# Shaping a minibinder for a Pontibacter SRPBCC protein

The target is an SRPBCC domain-containing protein from Pontibacter, or possibly one domain of it.

Target sequence: MQQKLIVTDQIKITAPAEKVWEVLTNPFYMRQWEEMPENFGDAHLQPGSIIEWEGFSRLTVTDFEPGKKLVLDVYLPTVELAPAAYDVSYLFELDEKDGSTQLNLTIGDFAPLPNAQGYYDMSVTFAANVTQKIKSLAEAIV

The starting design is a 76-residue minibinder: SFPNREYDLYRMAVEYVYDAAEKLKKAGGEEREKILADLRSSVKQAEAFLKFYPKSRYAEDVKEALAEGERVLAEN

Backbone model:
């Protein structure tokens, strides 16, 4: 049985899902929780949006449910595997209850990749830091 | 603060090169082939790092790791 390498993280945000969604999709906020490439513009994310760190990774928005679900599919040019040989994504899910929002972040599966533990370990740190920053930004918008 | 992508990519490239060299001393069969695949990916990451971050404070460490990775690959 192949062991999966999937990062999961969750956080309660005292803000409506609309505010959290703005933090996830507006480059003004995105630059505050992620190192964005210099050539990334100011347009909100939408289906098919691409974020590319030249030579390292390309993220593509493949699922987009405003206020609820954002999926970014990952392509890794340094990996000697055909893209179909792995299925790595960032999955953001929002569930609003009583004016607060639960954010779930799921990243992976890294298991098929060379150096899979390295990708997993970086993503554990990323998830922990980013969920806290997204919370702070969303709660400050009001 | 949020993650530093330059630092993370530097650590990933360097750590897995030196780790692979040590593991290859005892590995054979399928384990050896997996370690070599990991090392080839790390070498590609080191090359990309130097191209993308040529003035990085980490560039000399990555150059050293790249040279070691290429040497180990040539020997195996």
């Amino acid at each position: 049985m192949q062991q999966k390498l999937i990062v999961t993280d969750q956080i309660k945000i005292t803000a409506p899902a609309e505010k959290v969604w703005e933090v996830l999709t507006n480059p003004f906020y995105m630059r505050q929780w992620e190192e964005m490439p210099e050539n990334f513009g100011d347009a909100h994310l939408q289906p098919g949006s691409i974020i590319e760190w030249e030579g390292f990774s390309r993220l593509t928005v493949t699922d987009f449910e405003p206020g609820k679900k954002l999926v970014l599919d990952v392509y890794l040019p340094t990996v000697e595997l055909a893209p179909a040989a792995y299925d790595v994504s960032y999955l953001f899910e929002l569930d609003e209850k009583d004016g607060s929002t639960q954010l779930n972040l799921t990243i992976g599966d890294f298991a098929p990749l060379p150096n899979a533990q390295g990708y997993y370990d970086m993503s554990v740190t990323f998830a922990a830091n980013v969920t806290q920053k997204i919370k702070s930004l969303a709660e400050a918008i009001v | 603060s949020f993650p530093n992508r330059e630092y993370d990519l530097y650590r990933m490239a360097v750590e897995y090169v030196y780790d692979a060299a040590e593991k290859l001393k005892k590995a054979g069969g399928e384990e050896r082939e997996k370690i070599l695949a990991d090392l080839r990916s790390s070498v590609k990451q080191a090359e990309a790092f130097l191209k993308f971050y040529p003035k990085s404070r980490y560039a000399e460490d990555v150059k050293e790791a790249l040279a070691e990775g290429e040497r180990v690959l040539a020997e195996n």

The site on the target combines nonpolar surface at Phe56, Tyr119 and Met122 with loops carrying the acidic Glu34, Glu35 and Glu80 and the polar Thr78 and Asn115. The binder meets it mainly through two helices. All structures and effects on binding described here are computed, and none has been measured.

Each variant is made from, and compared with, the best design so far, called the parent.

## 1. Pro3→Arg + Asp38→Thr

Q: Is the Pro3→Arg + Asp38→Thr variant a weaker or stronger partner for the target?

A: Weaker, by prediction, so the parent stays. Binder position 3 has no lasting contact either way. In helix 2, Asp38 rests against target Pro114 and Asn115 and hydrogen-bonds to the latter, whereas threonine only touches Asn115. Binder Ser42 also loses its bond to Asn115, so a disrupted polar network is a plausible cause.

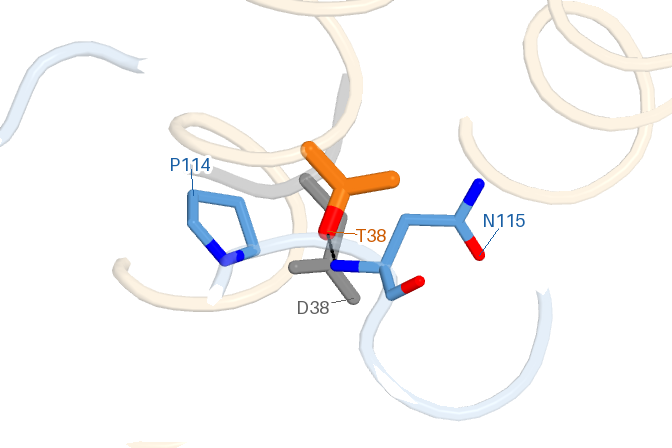
Asp38→Thr beside target Pro114 and Asn115, with the old side chain gray, the new one orange and target residues blue. In every panel, a dashed line is a polar contact in that particular model; a bond that most other predictions lack is treated as absent in the text.

## 2. Phe2→Tyr + Asp38→His

Q: Does Phe2→Tyr + Asp38→His weaken or strengthen binding?

A: Neither; predicted binding is steady, and the parent stays. Binder loop residue 2 moves from target Trp33, Glu34 and Glu35 to Thr125 and Asn129. His38 loses the aspartate's hydrogen bonds but still lies against target Pro114 and Asn115. A new bond from binder Ser41 to Asn115 may compensate.

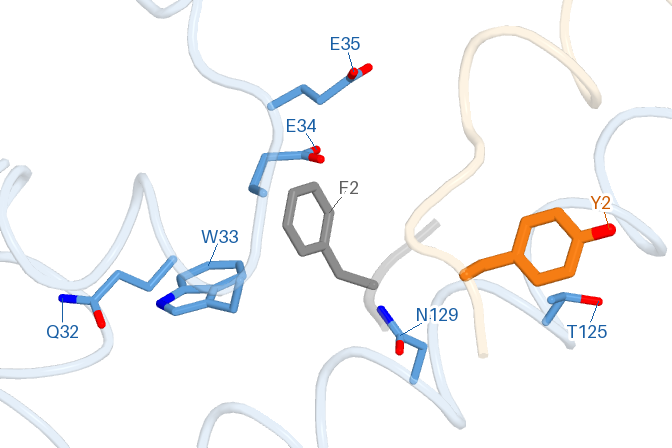
Phe2→Tyr with target Trp33, Glu34, Glu35, Thr125 and Asn129.

## 3. Leu9→Val + Asp38→His

Q: Is Leu9→Val + Asp38→His likely to hurt the interaction?

A: Yes, it is predicted to, and both edits are dropped. The variant has no reliable modelled placement, so its contacts cannot be read. Since His38 is tolerated in variant 2, suspicion falls on helix 1, where the shorter valine may not reach target Phe56 as Leu9 does.

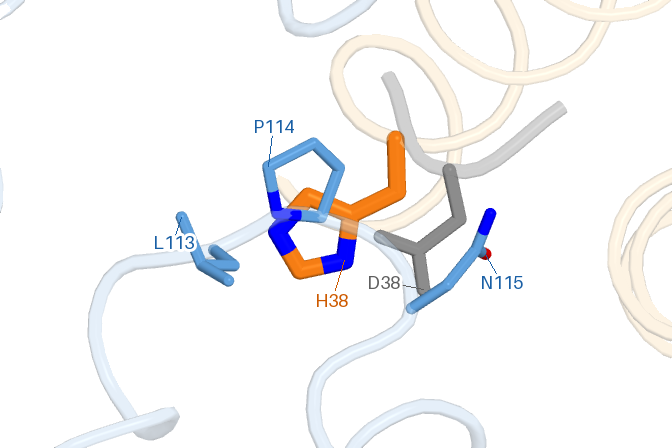
Asp38→His beside target Leu113, Pro114 and Asn115.

## 4. Lys44→Ala

Q: Does Lys44→Ala make a weaker or stronger partner?

A: Apparently neither in the model, so the parent stays. Lys44 in helix 2 lies against target Thr78 and forms a salt bridge with Glu80, while alanine only grazes Thr78. The bridge seems dispensable, perhaps because binder Arg40 also pairs with Glu80.

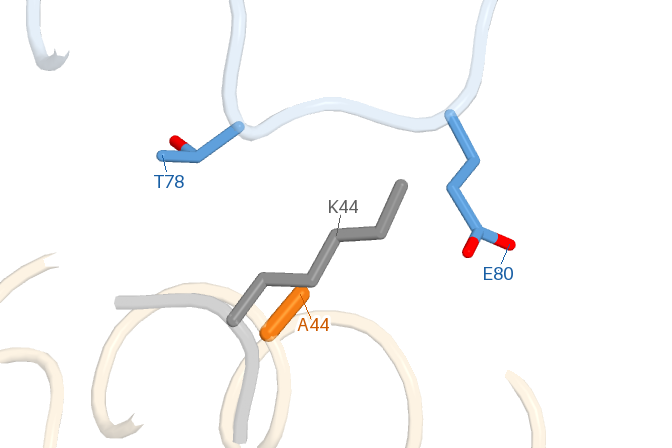
Lys44→Ala near target Thr78 and Glu80.

## 5. Glu6→Ala + Ser41→Met

Q: Does Glu6→Ala + Ser41→Met weaken or strengthen binding?

A: It weakens predicted binding greatly and is discarded. In the parent, Glu6 in helix 1 has no stable target contact, while Ser41 in helix 2 sits against target Pro114. Methionine may be too bulky there, but the edits come together and the modelled complex is too uncertain to confirm a clash.

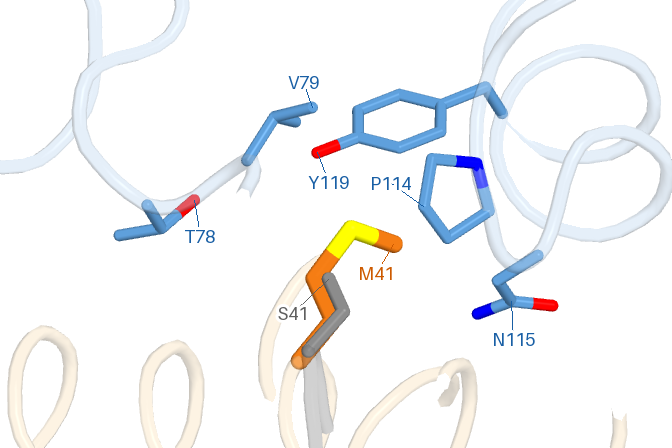
Ser41→Met among target Thr78, Val79, Pro114, Asn115 and Tyr119.

## 6. Ser1→Asp

Q: Would you expect Ser1→Asp to hurt the interaction?

A: No, the predicted interaction stays about the same, and the edit is not kept. The binder's first residue only brushes target Asn129, and aspartate finds no lasting partner, so there seems little to lose.

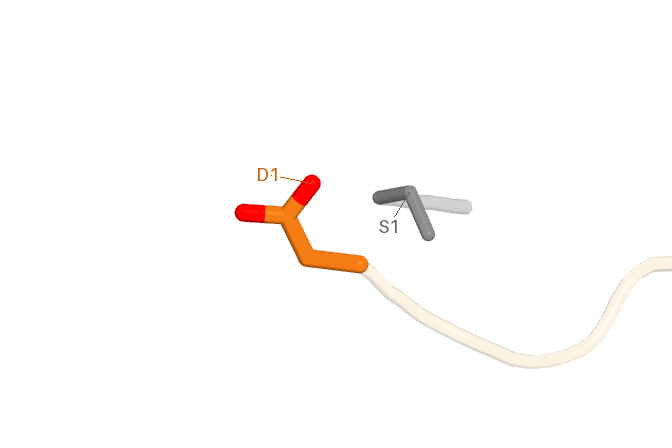
Ser1→Asp, with no target residue close enough to draw.

## 7. Tyr16→Trp

Q: Is the Tyr16→Trp variant a weaker or stronger partner?

A: Much stronger, by prediction, and it becomes the parent. Tyr16 in helix 1 touches target Asn115 and Gly118 and hydrogen-bonds to the Gly118 backbone. Tryptophan gives up that bond but extends its packing to target Tyr119 and Met122. Glycine has no side chain and leaves room on the target helix, which the broad indole ring probably fills better.

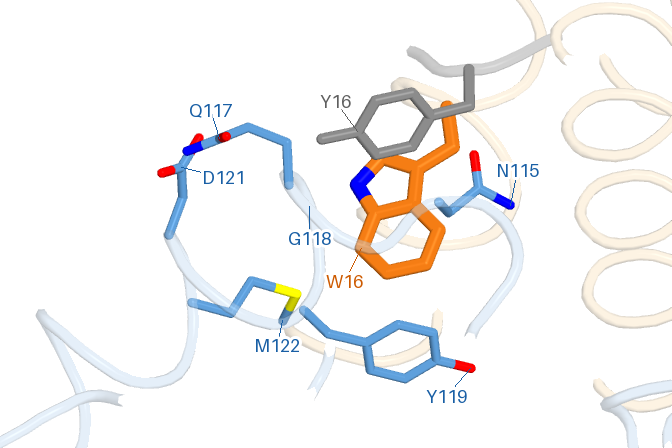
Tyr16→Trp with target Asn115, Gly118, Tyr119 and Met122.

## 8. Ser42→Asn + Tyr53→Asp

Q: Does Ser42→Asn + Tyr53→Asp weaken or strengthen binding?

A: Neither; computed binding holds level, and the parent stays. Asn42 in helix 2 hydrogen-bonds to target Asn115, as serine does. Binder loop residue 53 loses contact with target Phe56, and binder Arg5 loses its salt bridge to target Glu34, suggesting that neither contact is essential.

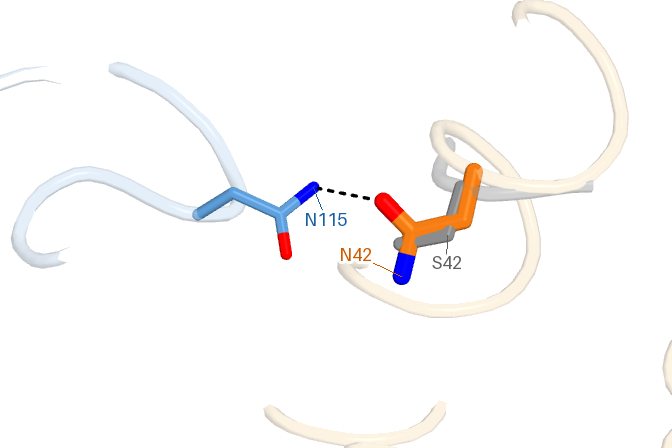
Ser42→Asn beside target Asn115.

## 9. Lys44→Ala + Phe52→His

Q: Is Lys44→Ala + Phe52→His likely to hurt the interaction?

A: No, it is predicted to help, and both edits are carried forward. Ala44 trades the salt bridge with target Glu80 for packing against Thr78. His52, also in helix 2, stays against target Glu54 and Phe56 and adds a hydrogen bond to the Glu54 backbone, which a phenyl ring cannot make. That bond may explain the gain, since Lys44→Ala alone is neutral on an earlier parent, but His52 is not tested separately.

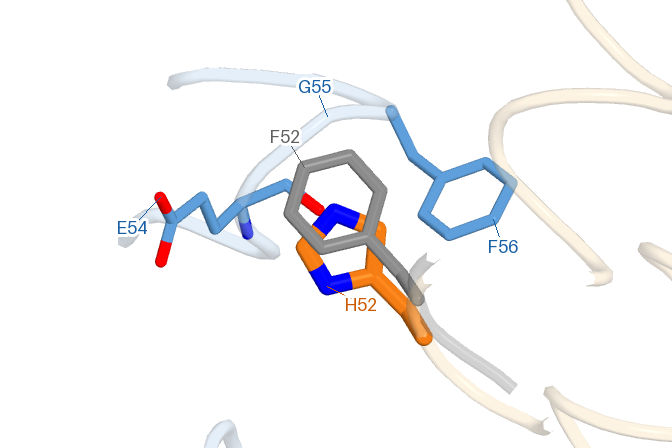
Phe52→His beside target Glu54, Gly55 and Phe56.

## 10. Ala48→Tyr

Q: Does Ala48→Tyr make a weaker or stronger partner?

A: A far weaker one in the model, so alanine stays. Ala48 in helix 2 sits against target Phe56. Tyrosine reaches target Gly55 as well, but binder His52 loses its hydrogen bond and its packing against Glu54 and Phe56. The large ring probably displaces the histidine, one helical turn away.

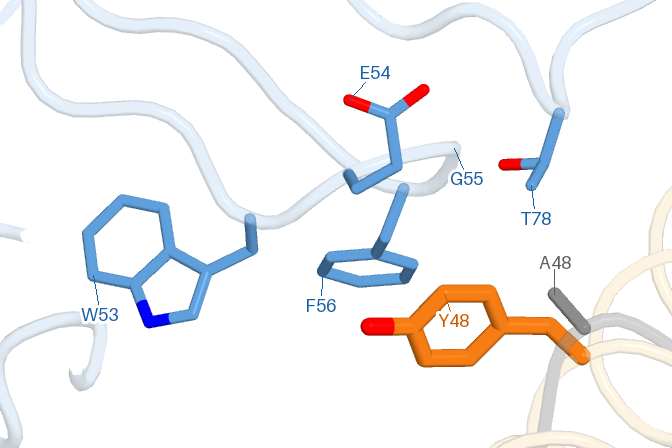
Ala48→Tyr with target Glu54, Gly55 and Phe56.

## 11. Leu9→Phe

Q: Does Leu9→Phe weaken or strengthen binding?

A: Neither; predicted binding hardly moves, and the parent stays. Phenylalanine keeps the contact with target Phe56 and adds Trp53, while binder Gln45 shifts from Phe56 toward target Thr78 and Tyr119. Position 9 seems to have room for a ring, though added contact need not mean a gain.

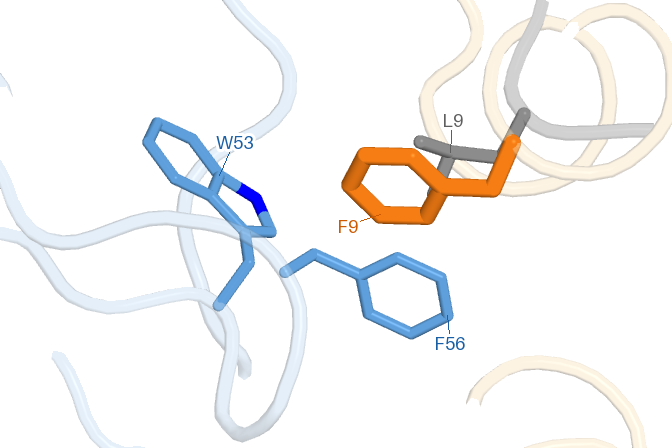
Leu9→Phe beside target Trp53 and Phe56.

## 12. Phe2→Leu + Tyr53→Met

Q: Would you expect Phe2→Leu + Tyr53→Met to hurt the interaction?

A: No, the modelled interaction is much the same, and neither edit is kept. Leu2 touches target Gln32 and Trp33 in place of Trp33 and Glu34. Met53 only skims target Phe56, and binder His52 loses its backbone bond to target Glu54. New packing, including binder Phe49 against Phe56, may offset those losses.

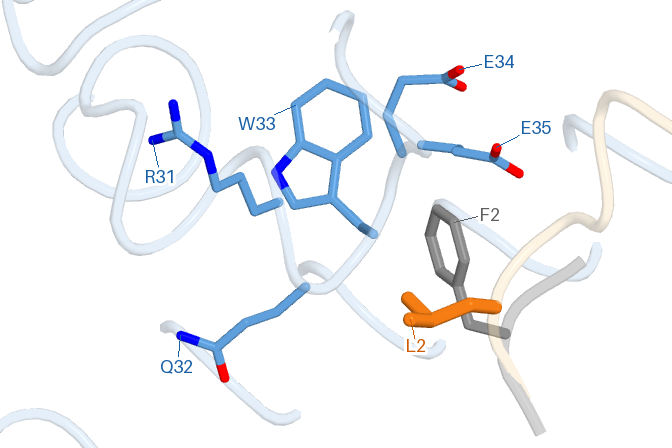
Phe2→Leu near target Gln32, Trp33 and Glu34.

## 13. Phe2→Lys

Q: Is the Phe2→Lys variant a weaker or stronger partner?

A: Neither, by prediction, so the parent stays. Lysine gives up the ring's packing against target Trp33 and Glu34 and finds no stable partner, despite the acidic loop nearby. Binder Arg5 again loses its salt bridge to Glu34, suggesting that this part of the site contributes little.

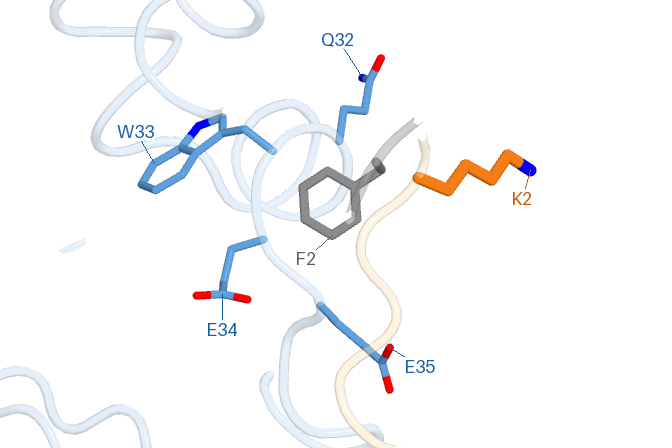
Phe2→Lys near target Gln32, Trp33, Glu34 and Glu35.

## 14. Trp16→Phe + His52→Phe

Q: Does Trp16→Phe + His52→Phe weaken or strengthen binding?

A: It sharply weakens predicted binding and is dropped. Phe16 touches target Asn115 and Gly118 but falls short of Tyr119 and Met122. Phe52 lies against target Trp53, Glu54 and Phe56 without the backbone hydrogen bond, and binder Gln45 loses its bond to target Thr78. Both edits may contribute.

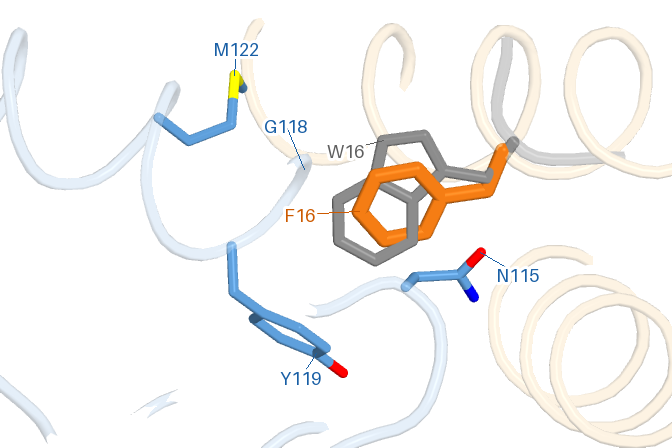
Trp16→Phe with target Asn115, Gly118, Tyr119 and Met122.

## 15. Leu9→Tyr + Gln45→Asn

Q: Is Leu9→Tyr + Gln45→Asn likely to hurt the interaction?

A: No, it is expected to help, and this variant becomes the parent. Tyr9 rests against target Phe56, as leucine does. In helix 2, the shorter Asn45 keeps the hydrogen bond to target Thr78 but no longer touches Phe56. The pair may fit better around that ring, but the contacts do not explain the gain or assign it to either edit.

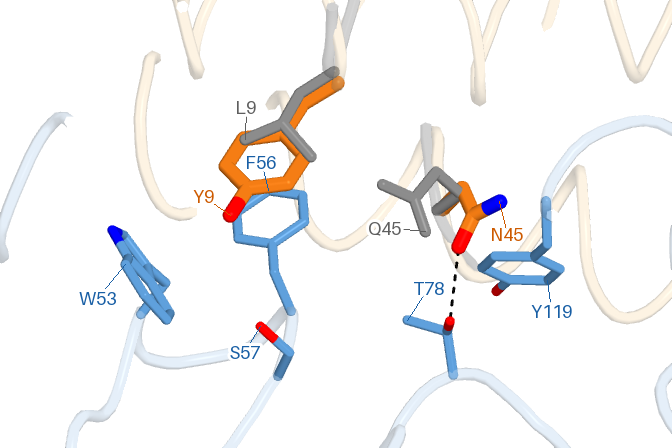
Leu9→Tyr + Gln45→Asn with target Trp53, Phe56, Thr78 and Tyr119.

## 16. Trp16→Asn + Arg40→Asn

Q: Does Trp16→Asn + Arg40→Asn make a weaker or stronger partner?

A: A much weaker one, by prediction, so the parent stays. Asn16 touches only target Asn115, losing Gly118, Tyr119 and Met122. In helix 2, Asn40 loses arginine's salt bridge and scarcely reaches target Glu80. Losing the indole probably matters, though the bridge may too, now that binder Lys44 is gone.

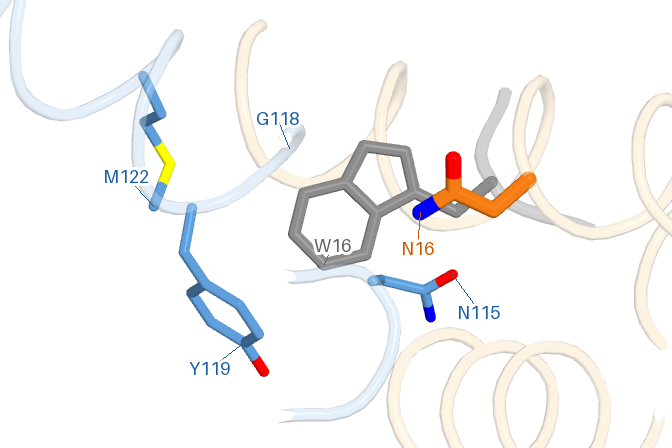
Trp16→Asn with target Asn115, Gly118, Tyr119 and Met122.

## 17. Phe2→Lys

Q: Does Phe2→Lys weaken or strengthen binding in the present parent?

A: Neither; computed binding is steady, and the edit is not kept. Here Phe2 only brushes target Gln32, Glu34 and Glu35, and lysine makes no lasting contact. As in variant 13, this loop position seems to matter little.

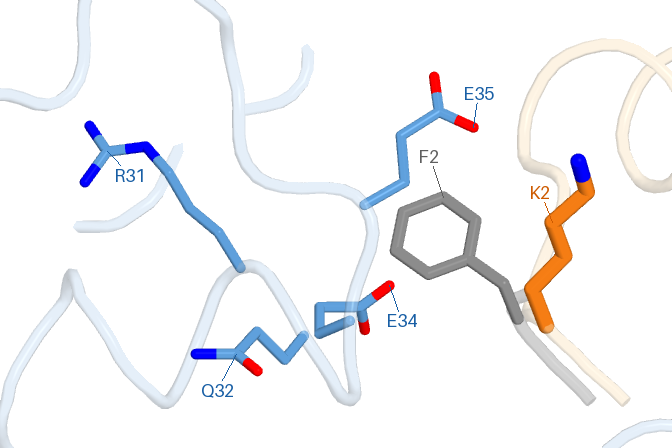
Phe2→Lys near target Arg31, Gln32, Glu34 and Glu35.

## 18. Trp16→Tyr + His52→Asn

Q: Would you expect Trp16→Tyr + His52→Asn to hurt the interaction?

A: Yes, the predicted loss is large, and the parent stays. Tyr16 touches only target Asn115. Asn52 keeps the bond to the target Glu54 backbone and the contact with Phe56, but no longer packs against Glu54. Binder Asp38 also slips off target Pro114, and binder Ser41 loses its bond to target Thr78. Given variant 7, losing tryptophan is the likelier cause, though Asn52 may share in it.

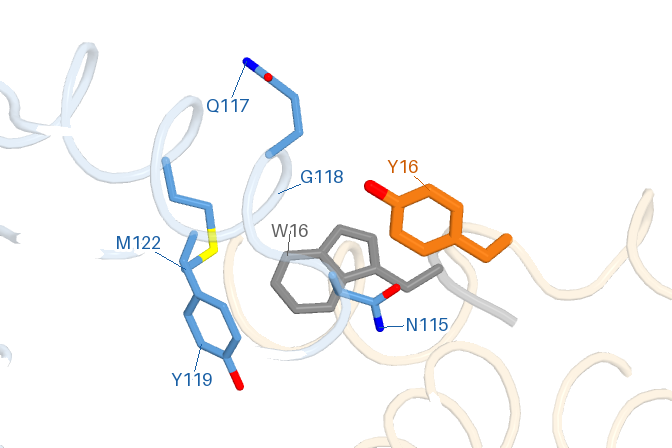
Trp16→Tyr with target Asn115, Gly118, Tyr119 and Met122.

## What the target wants from a binder

The best design is variant 15, carrying Leu9→Tyr + Tyr16→Trp + Lys44→Ala + Gln45→Asn + Phe52→His. It is predicted to bind far better than the starting design, and its interface is modelled with confidence.

Final sequence: SFPNREYDYYRMAVEWVYDAAEKLKKAGGEEREKILADLRSSVANAEAFLKHYPKSRYAEDVKEALAEGERVLAEN

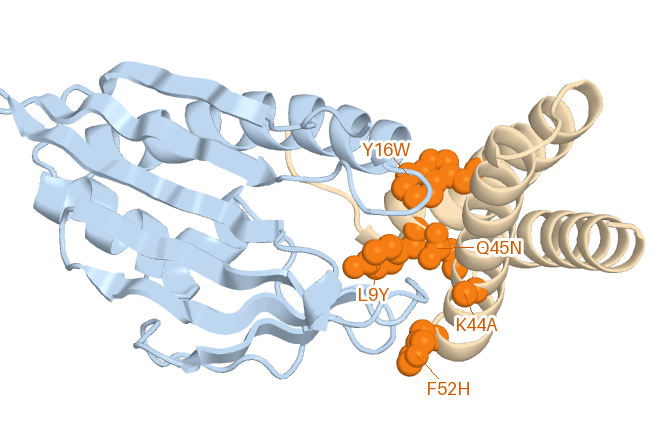
The final complex, with the target pale blue, the binder pale orange and the side chains that differ from the start as orange spheres.

Most clearly, the predictions favor tryptophan at binder position 16, spanning target Asn115, Gly118, Tyr119 and Met122, with binder Met12 packing alongside. Around target Phe56, they favor a sizeable residue at binder position 9, best as tyrosine paired with Asn45, which hydrogen-bonds to target Thr78. They also favor a small Ala48 and a His52 that both packs and bonds to the target Glu54 backbone, although the gains involving positions 9, 45 and 52 come from paired edits.

The favored design keeps compact polar residues along helix 2: Asp38 and Ser42 bond to target Asn115, and Ser41 to the target Thr78 backbone. Binder Arg40 pairs with target Glu80, and alanine suffices at position 44. Binder positions 1, 2 and 53 appear tolerant.

The predictions argue against a smaller residue at binder position 16 or a bulky one at 48. Less certainly, because the edits are paired, they also disfavor methionine at 41, valine at 9 and threonine at 38.